# Recognition of a charged helical surface by a nanobody

A protein surface rich in charged side chains is comfortable in water, and a binder must compensate for each interaction with water that it displaces. The target here, a bacterial bacteriocin-protection protein of the YdeI/OmpD-associated family, poses this problem across a largely helical site. The binder is a nanobody of 118 residues.

Target sequence: MSVKEIESFYPSNRQQWREWLQENHAKKQSIWLIHYKIKSSMPTISWSEAVDEALCFGWIDSKAKPIDEEKYMQFFSKRRAISTWSKVNKEKVQKLIDGGTMTKAGLESIEIAKQNGSWTILDEVEALIIPNDLEAV

Starting nanobody: QVQLVESGGGLVQAGGSLRLSCVVSGSTSSYDRIGWYRQAPGKQRELVAAIFDDGFIYYVDSVKGRFTISKDNAKKTVYLQMNSLKPEDTADYFCNLSGISPSGGNVWGQGTQVTVSS

A model of the two together, with the target as the first chain:
């Protein structure tokens, strides 16, 4: 019989998640982050805090998976160099840069995206408006 | 105990140059970068340039090729050389020390005003 082990980490607060990222963001490729649901009495990091810290280190989330009635897991991984950047994520990282929490690794991920075109590839789609002569009524 | 003192601001015509200086006193061991922020009237503060302990440098896109950040460790001074100045560069400029940890806090200078006339 074999037991499948899933690498996971439970941070009780934002600082513990940031410390994990500081130590591991360069040498690991992914992690499942354990969250307790709001109804639990266990200390937990919020979804938004977890995403913000990951962006500071050039990481991003992609999916979530339930564990039980009190817990779920959020998958975080190193952002691929060719990953596209939404307007929402560009606005988030700009706030993190200006707030002083962005790391060198996060800044490098943005610079790579600017150099390879992934930073701007969605701009026209996200700015698209329907011209009046093409409007469907 | 850490203090930052900016100087070098002033009034300059568009296309002109200024050099800002930030003198650092006290221990900097808790921080991994020093940089320049600016705040224009009615705008939020933005990071303009930063230099990290390992020599990595960041510039906001609007100043790339015009501004240069440098560091003199012997004088404990960080410089911002601002060339080809534009009216949109008008702002209060602030020196800042910051670290990787959110609990580490930030140190700010009092700022120096740069006004670029058209």
């Amino acid at each position: 019989m074999s037991v499948k082990e899933i690498e996971s980490f439970y941070p009780s607060n934002r600082q513990q998640w940031r410390e994990w990222l500081q130590e591991n963001h360069a040498k690991k490729q992914s992690i499942w982050l354990i969250h307790y649901k709001i109804k639990s009495s266990m200390p937990t990091i919020s979804w938004s805090e977890a995403v913000d810290e990951a962006l500071c280190f050039g990481w991003i989330d992609s999916k979530a998976k339930p564990i039980d009635e009190e817990k779920y897991m959020q998958f975080f991984s190193k952002r691929r160099a060719i990953s596209t950047w939404s307007k929402v994520n560009k606005e988030k990282v700009q706030k993190l840069i200006d707030g002083g929490t962005m790391t060198k690794a996060g800044l490098e991920s943005i610079e790579i995206a600017k150099q390879n075109g992934s930073w701007t590839i969605l701009d026209e789609v996200e700015a698209l408006i329907i011209p009046n002569d093409l409007e469907a009524v | 105990q850490v203090q930052l003192v900016e100087s070098g601001g002033g009034l300059v015509q568009a296309g002109g140059s200024l050099r800002l200086s930030c003198v650092v006193s006290g221990s900097t061991s808790s921080y991994d970068r020093i940089g320049w922020y600016r705040q224009a009237p009615g705008k939020q503060r933005e990071l303009v340039a930063a230099i990290f302990d390992d020599g990595f440098i960041y510039y906001v896109d609007s100043v790339k090729g015009r501004f240069t950040i440098s560091k003199d460790n012997a004088k404990k001074t960080v410089y911002l050389q601002m060339n080809s100045l534009k009216p949109e560069d008008t702002a209060d400029y602030f020196c800042n020390l910051s670290g990787i940890s959110p609990s580490g806090g930030n140190v700010w200078g009092q700022g120096t005003q740069v006004t670029v006339s058209s």

All structures and changes in binding described here are computed, not measured. Numbering runs sequentially along each chain and follows no antibody scheme. Replaced residues are always the binder's, and the partners they touch are the target's.

## Round 1

Methionine goes in place of Ile100 and glutamine in place of Asn106, both in CDR3. Ile100 lies against the target's Gln22, Phe57 and Thr103 and hydrogen-bonds through its backbone to Arg18; Asn106 grazes Gly99. When these replacements enter the starting design, predicted binding is improved, and the variant becomes the working design.

Met100 gives up Thr103 but adds a backbone hydrogen bond to Gln22, while the longer Gln106 bonds to the Gly99 backbone. Either bond may contribute.

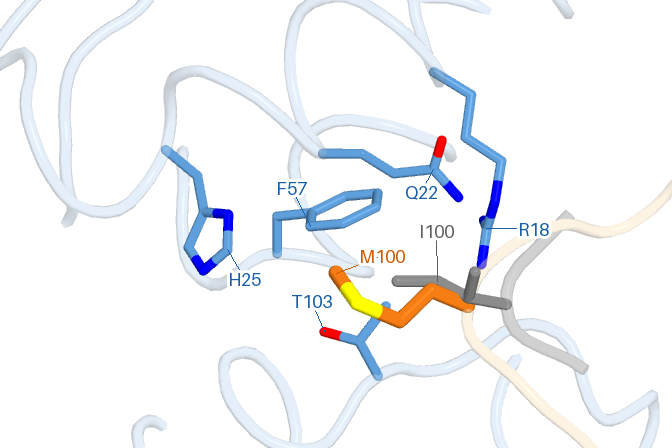
Methionine (orange) in place of Ile100 (gray), with target residues including Arg18, Gln22 and Phe57 in blue. Only one of the repeated predictions is pictured each time, with dashes for its possible hydrogen bonds; the text counts only contacts that most of the models share.

## Round 2

Tyrosine replaces Asp32 in CDR1, while alanine replaces Ser101, leucine Ser103 and asparagine Gln106. Asp32 has no steady partner, the serines brush the target, and Gln106 bonds to Gly99. The modelled mutant looks like a long step backward and is dropped. It has no reliable placement on the target, so contacts cannot identify the cause.

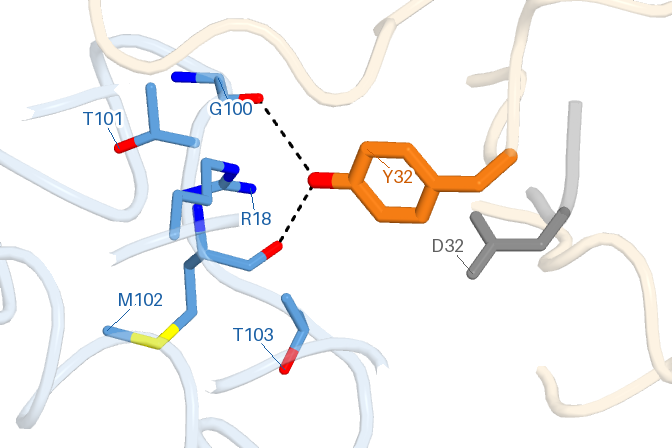
Tyrosine in place of Asp32, with target Arg18 and Gly100 through Thr103.

## Round 3

CDR2 receives tyrosine in place of Asp54, which forms a salt bridge with target Lys104, and leucine in place of Tyr58, which covers Ile97 and Leu107. According to the prediction, this variant binds far worse than the working design. Its orientation is uncertain, though losing a charge pair and a broad ring could plausibly explain the result.

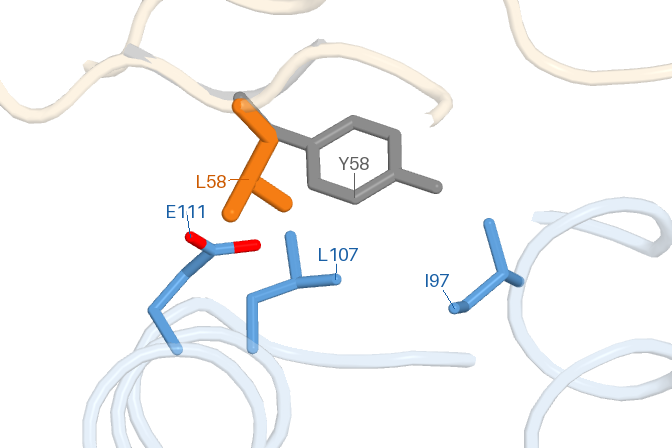
Leucine in place of Tyr58, overlaid on the earlier pose beside target Ile97, Leu107 and Glu111.

## Round 4

Histidine replaces Arg33, isoleucine Phe52, tyrosine Phe56 and aspartate Tyr58. Arg33, in CDR1, bonds to the target's Met102 backbone, and the three CDR2 rings together cover Ile97, Lys104, Leu107 and Glu108. With these replacements, computed binding declines steeply, and no dependable complex emerges. A carboxylate facing nonpolar Ile97 and Leu107 is one suspect among several.

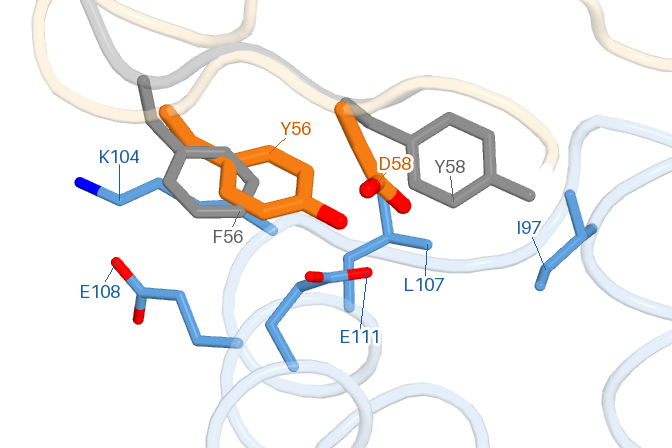
Tyrosine in place of Phe56 and aspartate in place of Tyr58, overlaid on the earlier pose near target Ile97, Lys104 and Leu107.

## Round 5

Phenylalanine goes in place of Asp54, the partner of target Lys104, and glutamine in place of Met100, which rests on Gln22 and Phe57. When the pair is introduced, predicted binding is greatly weakened. The geometry is unresolved, but the lost salt bridge and the more polar side chain at 100 may both be costly.

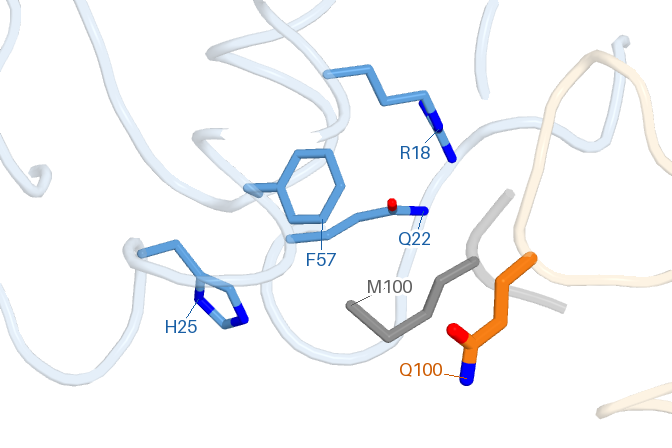
Glutamine in place of Met100, with target Arg18, Gln22 and Phe57.

## Round 6

Tryptophan goes in place of Tyr58, which lies on target Ile97 and Leu107, and arginine in place of CDR3's Pro102, which lies on Arg18. The modelled mutant looks like an improvement and becomes the working design.

Trp58 keeps both contacts and adds packing and a hydrogen bond with Glu111. Arg102 lies along Arg14 and Arg18 and forms a salt bridge with Glu53, which may offset the nearby like charges. The binder's Arg33 gains a bond to the Gly100 backbone, while Met100 loses its bond to Gln22. Neither replacement can be credited alone.

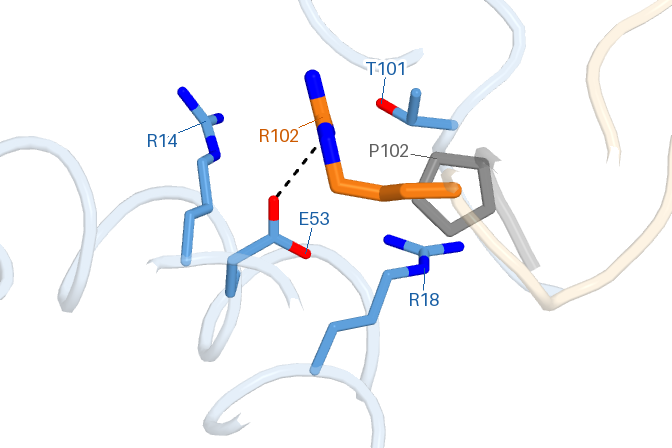
Arginine in place of Pro102, with target Arg14, Arg18 and Glu53.

## Round 7

Lysines go in place of Ser101, which skims target Arg18 and Gln22, and Arg102, the partner of Glu53. According to the prediction, the variant binds worse than the working design. Lys101 only grazes Gln22, and Lys102 lies against Glu19 with no bridge to Glu53. The binder's Met100 also loses its bond to Arg18. Positive charge alone seems insufficient here.

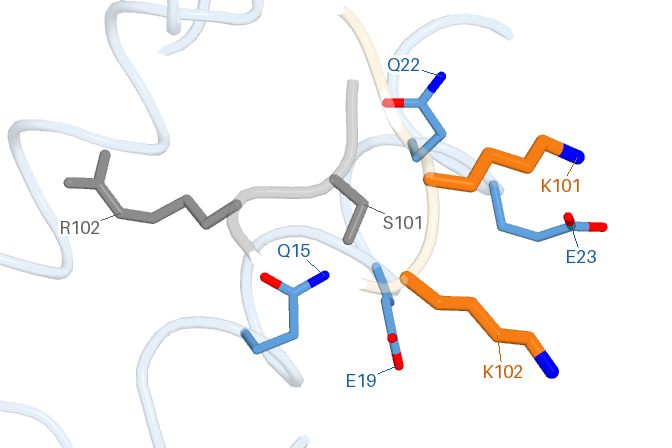
Lysines in place of Ser101 and Arg102, with the old binder overlaid on the new pose near target Glu19 and Gln22.

## Round 8

Glutamines replace Arg33 and Met100, and tyrosines replace Phe56 and Trp58. Arg33 bonds to the target backbone at Gly100 and Met102, Met100 rests on Gln22 and Phe57, and both rings touch Leu107. When these replacements enter the working design, predicted binding declines sharply.

Tyr56 preserves the old contacts, but Gln33 loses Gly100, Tyr58 loses Glu111, and Gln100 retains only its backbone bond to Arg18. The losses probably accumulate.

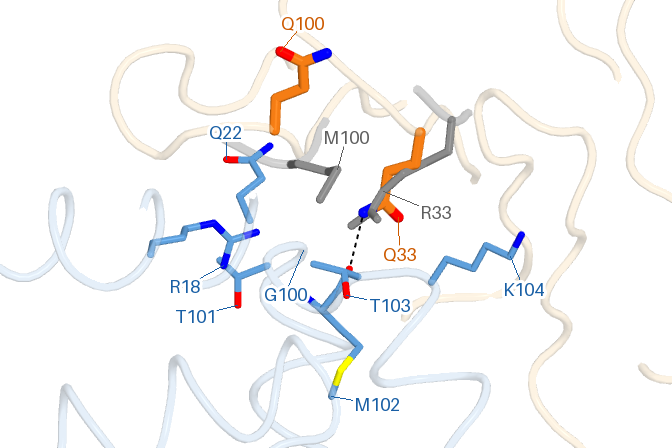
Glutamines in place of Met100 and Arg33, with target Arg18, Gln22, Gly100 and Met102.

## Round 9

Aspartate goes in place of Phe56, which spans target Lys104, Leu107 and Glu108, and valine in place of CDR3's Ser98, which grazes Gly100. With this pair, computed binding is severely weakened.

Val98 still hardly reaches the target. Asp56 gains a salt bridge to Lys104 but leaves Leu107 and sits near the like charge of Glu108; the binder's Phe52 also loses Leu107. An extra ion pair apparently cannot repay the lost nonpolar cover.

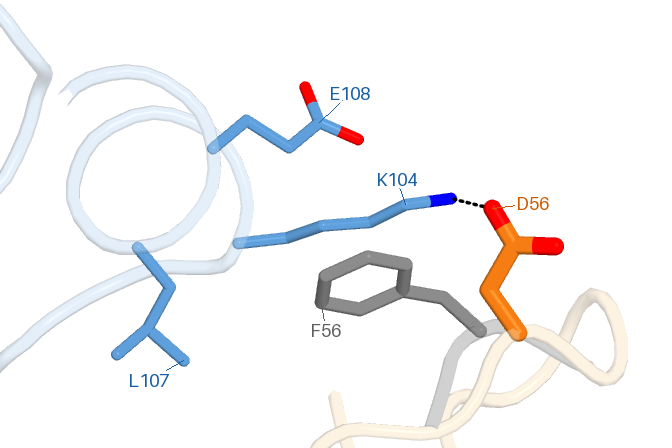
Aspartate in place of Phe56, with target Lys104, Leu107 and Glu108.

## Round 10

Serine replaces Tyr31 in CDR1, while asparagine replaces Gly99, valine Ser101 and isoleucine Ser103 in CDR3. Tyr31 has no steady partner, and the others only brush the target's Gln15, Arg18 or Gln22. In the model this mutant looks like an improvement, and all four replacements are carried forward.

Val101 rests on Gln22 and Ile103 on Arg14, Gln15 and Arg18, and both bond to Gln15 through their backbones. Ser31 and Asn99 make no steady contact. Elsewhere, the binder's Phe52 and Met100 gain Thr103, while Arg33 loses both hydrogen bonds. Covering the carbon stems of polar side chains is a likely benefit, although no replacement is tested alone.

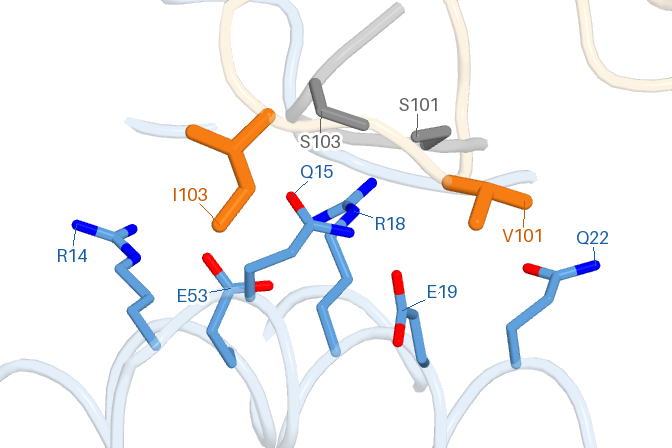
Isoleucine in place of Ser103 and valine in place of Ser101, with target Arg14, Gln15, Arg18 and Gln22.

## Round 11

Methionine goes in place of Phe52, which covers target Thr103, Lys104 and Leu107, and proline in place of Arg102, which now merely grazes Gln15. According to the prediction, the variant binds far worse than the working design.

Met52 keeps only Lys104. Pro102 lies against Gln15, but neighboring Val101 loses its bond to that residue. Both the missing ring and a constrained loop could be responsible.

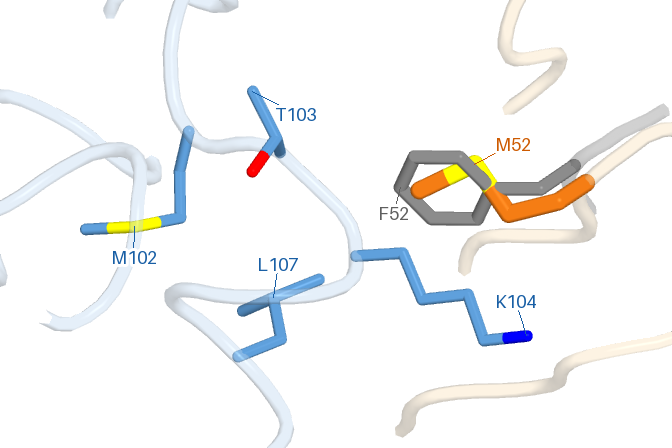
Methionine in place of Phe52, with target Thr103, Lys104 and Leu107.

## Round 12

Tyrosine goes in place of Phe56, on target Lys104, Leu107 and Glu108, and leucine in place of Ile103, on Arg14, Gln15 and Arg18. When both are introduced, predicted binding holds steady, and the working design is retained. Each new residue reproduces the old contacts, suggesting tolerance for side chains of similar size and character.

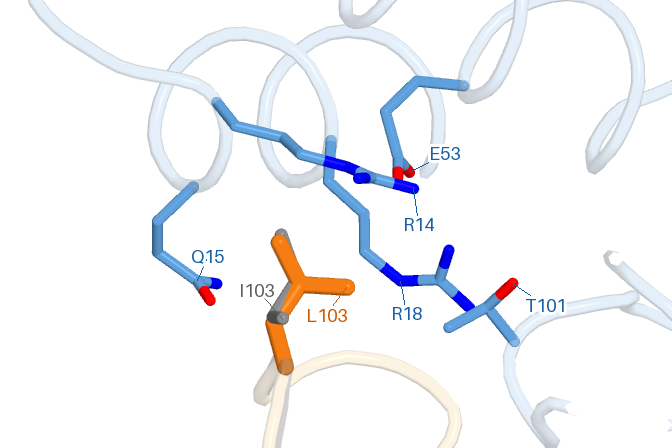
Leucine in place of Ile103, with target Arg14, Gln15 and Arg18.

## Round 13

Tyrosine replaces Phe52, asparagine Asp54, proline Phe56 and leucine Ile103. The first three old residues surround target Lys104, while Ile103 lies on the Arg14 to Arg18 stretch. With these replacements, modelled binding is much weakened.

Tyr52 adds hydrogen bonds to the target backbone, but both it and Pro56 miss Leu107, and Asn54 has no steady partner. Leu103 stays against both arginines and is tolerated in round 12, so the damage probably lies in CDR2.

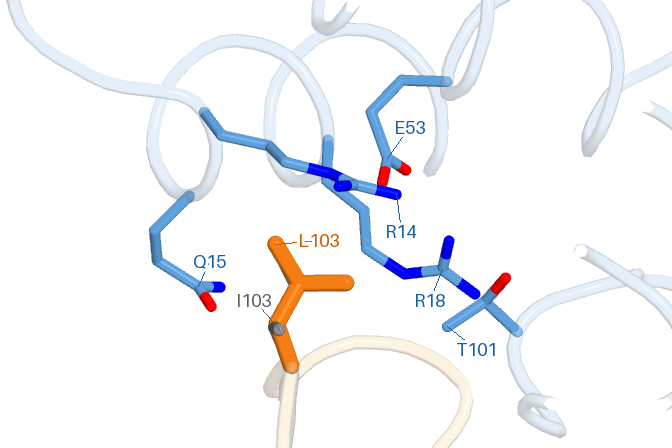
Leucine in place of Ile103, with target Arg14, Arg18, Glu53 and Thr101.

## Round 14

Aspartate goes in place of Phe52 and leucine in place of Phe56, two rings that share target Lys104 and Leu107. The computed mutant looks like a major step backward. Asp52 makes no lasting contact, and Leu56 reaches only Lys104. Uncovering Leu107 is again a likely cost.

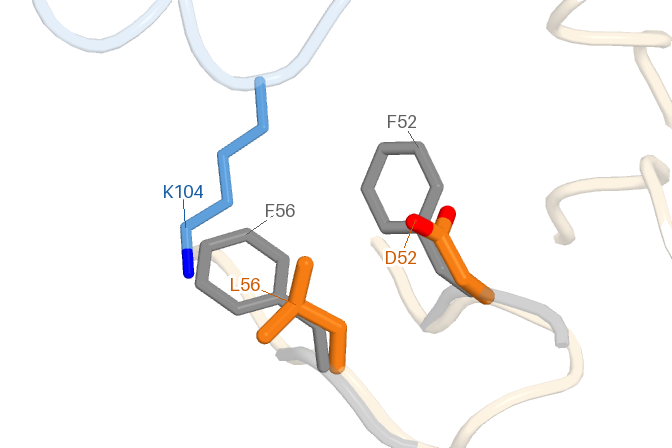
Aspartate in place of Phe52 and leucine in place of Phe56, with the old binder overlaid on the new pose beside target Lys104.

## Round 15

Leucine goes in place of Phe56, which spans target Lys104, Leu107 and Glu108, and asparagine in place of Ile103, which covers Arg14, Gln15 and Arg18. The variant is predicted to bind far worse than the working design. Leu56 keeps only Lys104, and Asn103 only its backbone bond to Gln15. Lost packing at either site could explain the result.

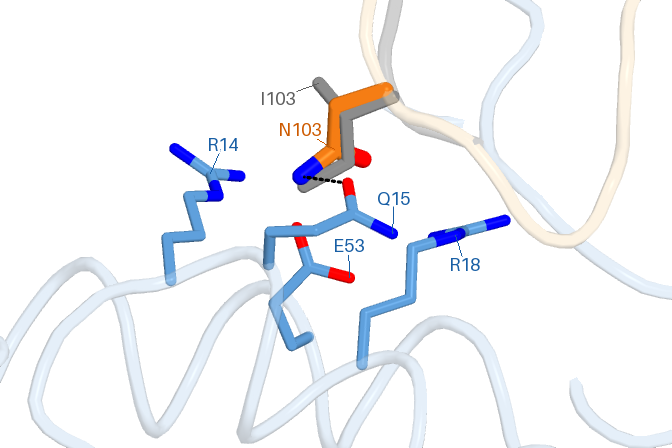
Asparagine in place of Ile103, with target Arg14, Gln15 and Arg18.

## Round 16

Methionine goes in place of Trp58, now resting on target Ile97 and Leu107, and histidine in place of Ser98, which skims Gly100. When they enter the working design, predicted binding declines steeply. His98 settles against Gly100, but Met58 loses Ile97. A slender chain may be unable to span what the ring covers, though histidine could also share the blame.

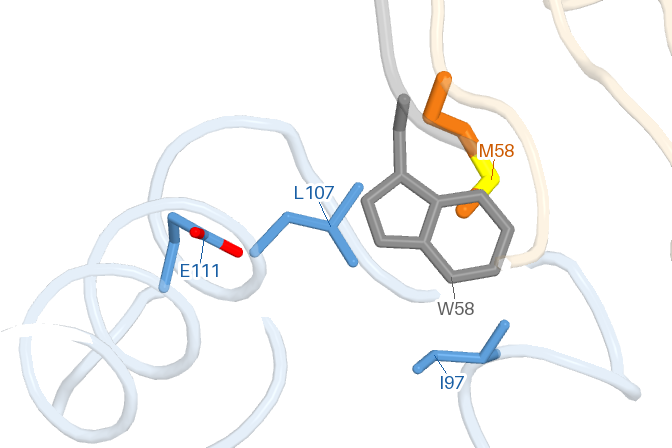
Methionine in place of Trp58, with target Ile97, Leu107 and Glu111.

## What the site asks of a binder

The best design is that of round 10, which retains the replacements of rounds 1 and 6. Its interface is confidently modelled, and it is predicted to bind far better than the start.

Final nanobody: QVQLVESGGGLVQAGGSLRLSCVVSGSTSSSDRIGWYRQAPGKQRELVAAIFDDGFIWYVDSVKGRFTISKDNAKKTVYLQMNSLKPEDTADYFCNLSNMVRIGGQVWGQGTQVTVSS

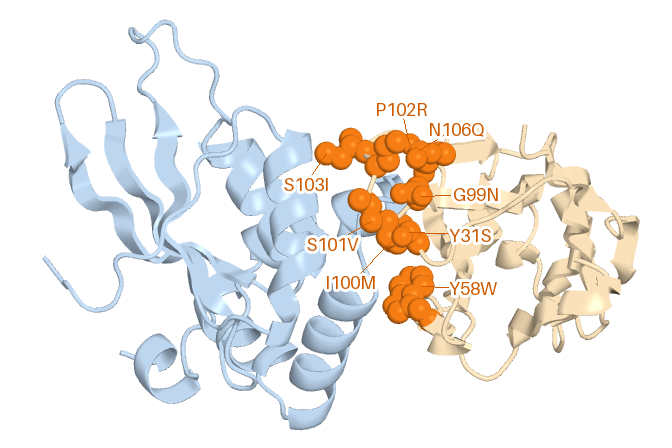
The final complex, with the target pale blue, the binder pale orange and side chains that differ from the start as orange spheres.

The predictions favor aromatic rings at binder positions 52, 56 and 58, covering the target's Ile97, Leu107 and the stem of Lys104. Phe52, Phe56 and Trp58 serve this role, and tyrosine appears acceptable at 56. Charge pairs flank the rings: the binder's Asp54, Asp61 and Lys64 meet Lys104, Lys114 and Glu111, respectively. Framework Tyr37 and Leu47, never varied, engage target Ile97 and Asp98.

In CDR3, the predictions favor nonpolar side chains: methionine at 100, valine at 101 and isoleucine or leucine at 103, with their backbones bonding to target Arg18 or Gln15. Arginine remains at 102, although its salt bridge does not persist in the final model.

They disfavor removing the CDR2 rings, giving up Asp54, or placing polar amides at 100 or 103. Because every round combines replacements, these preferences are inferences from recurring patterns.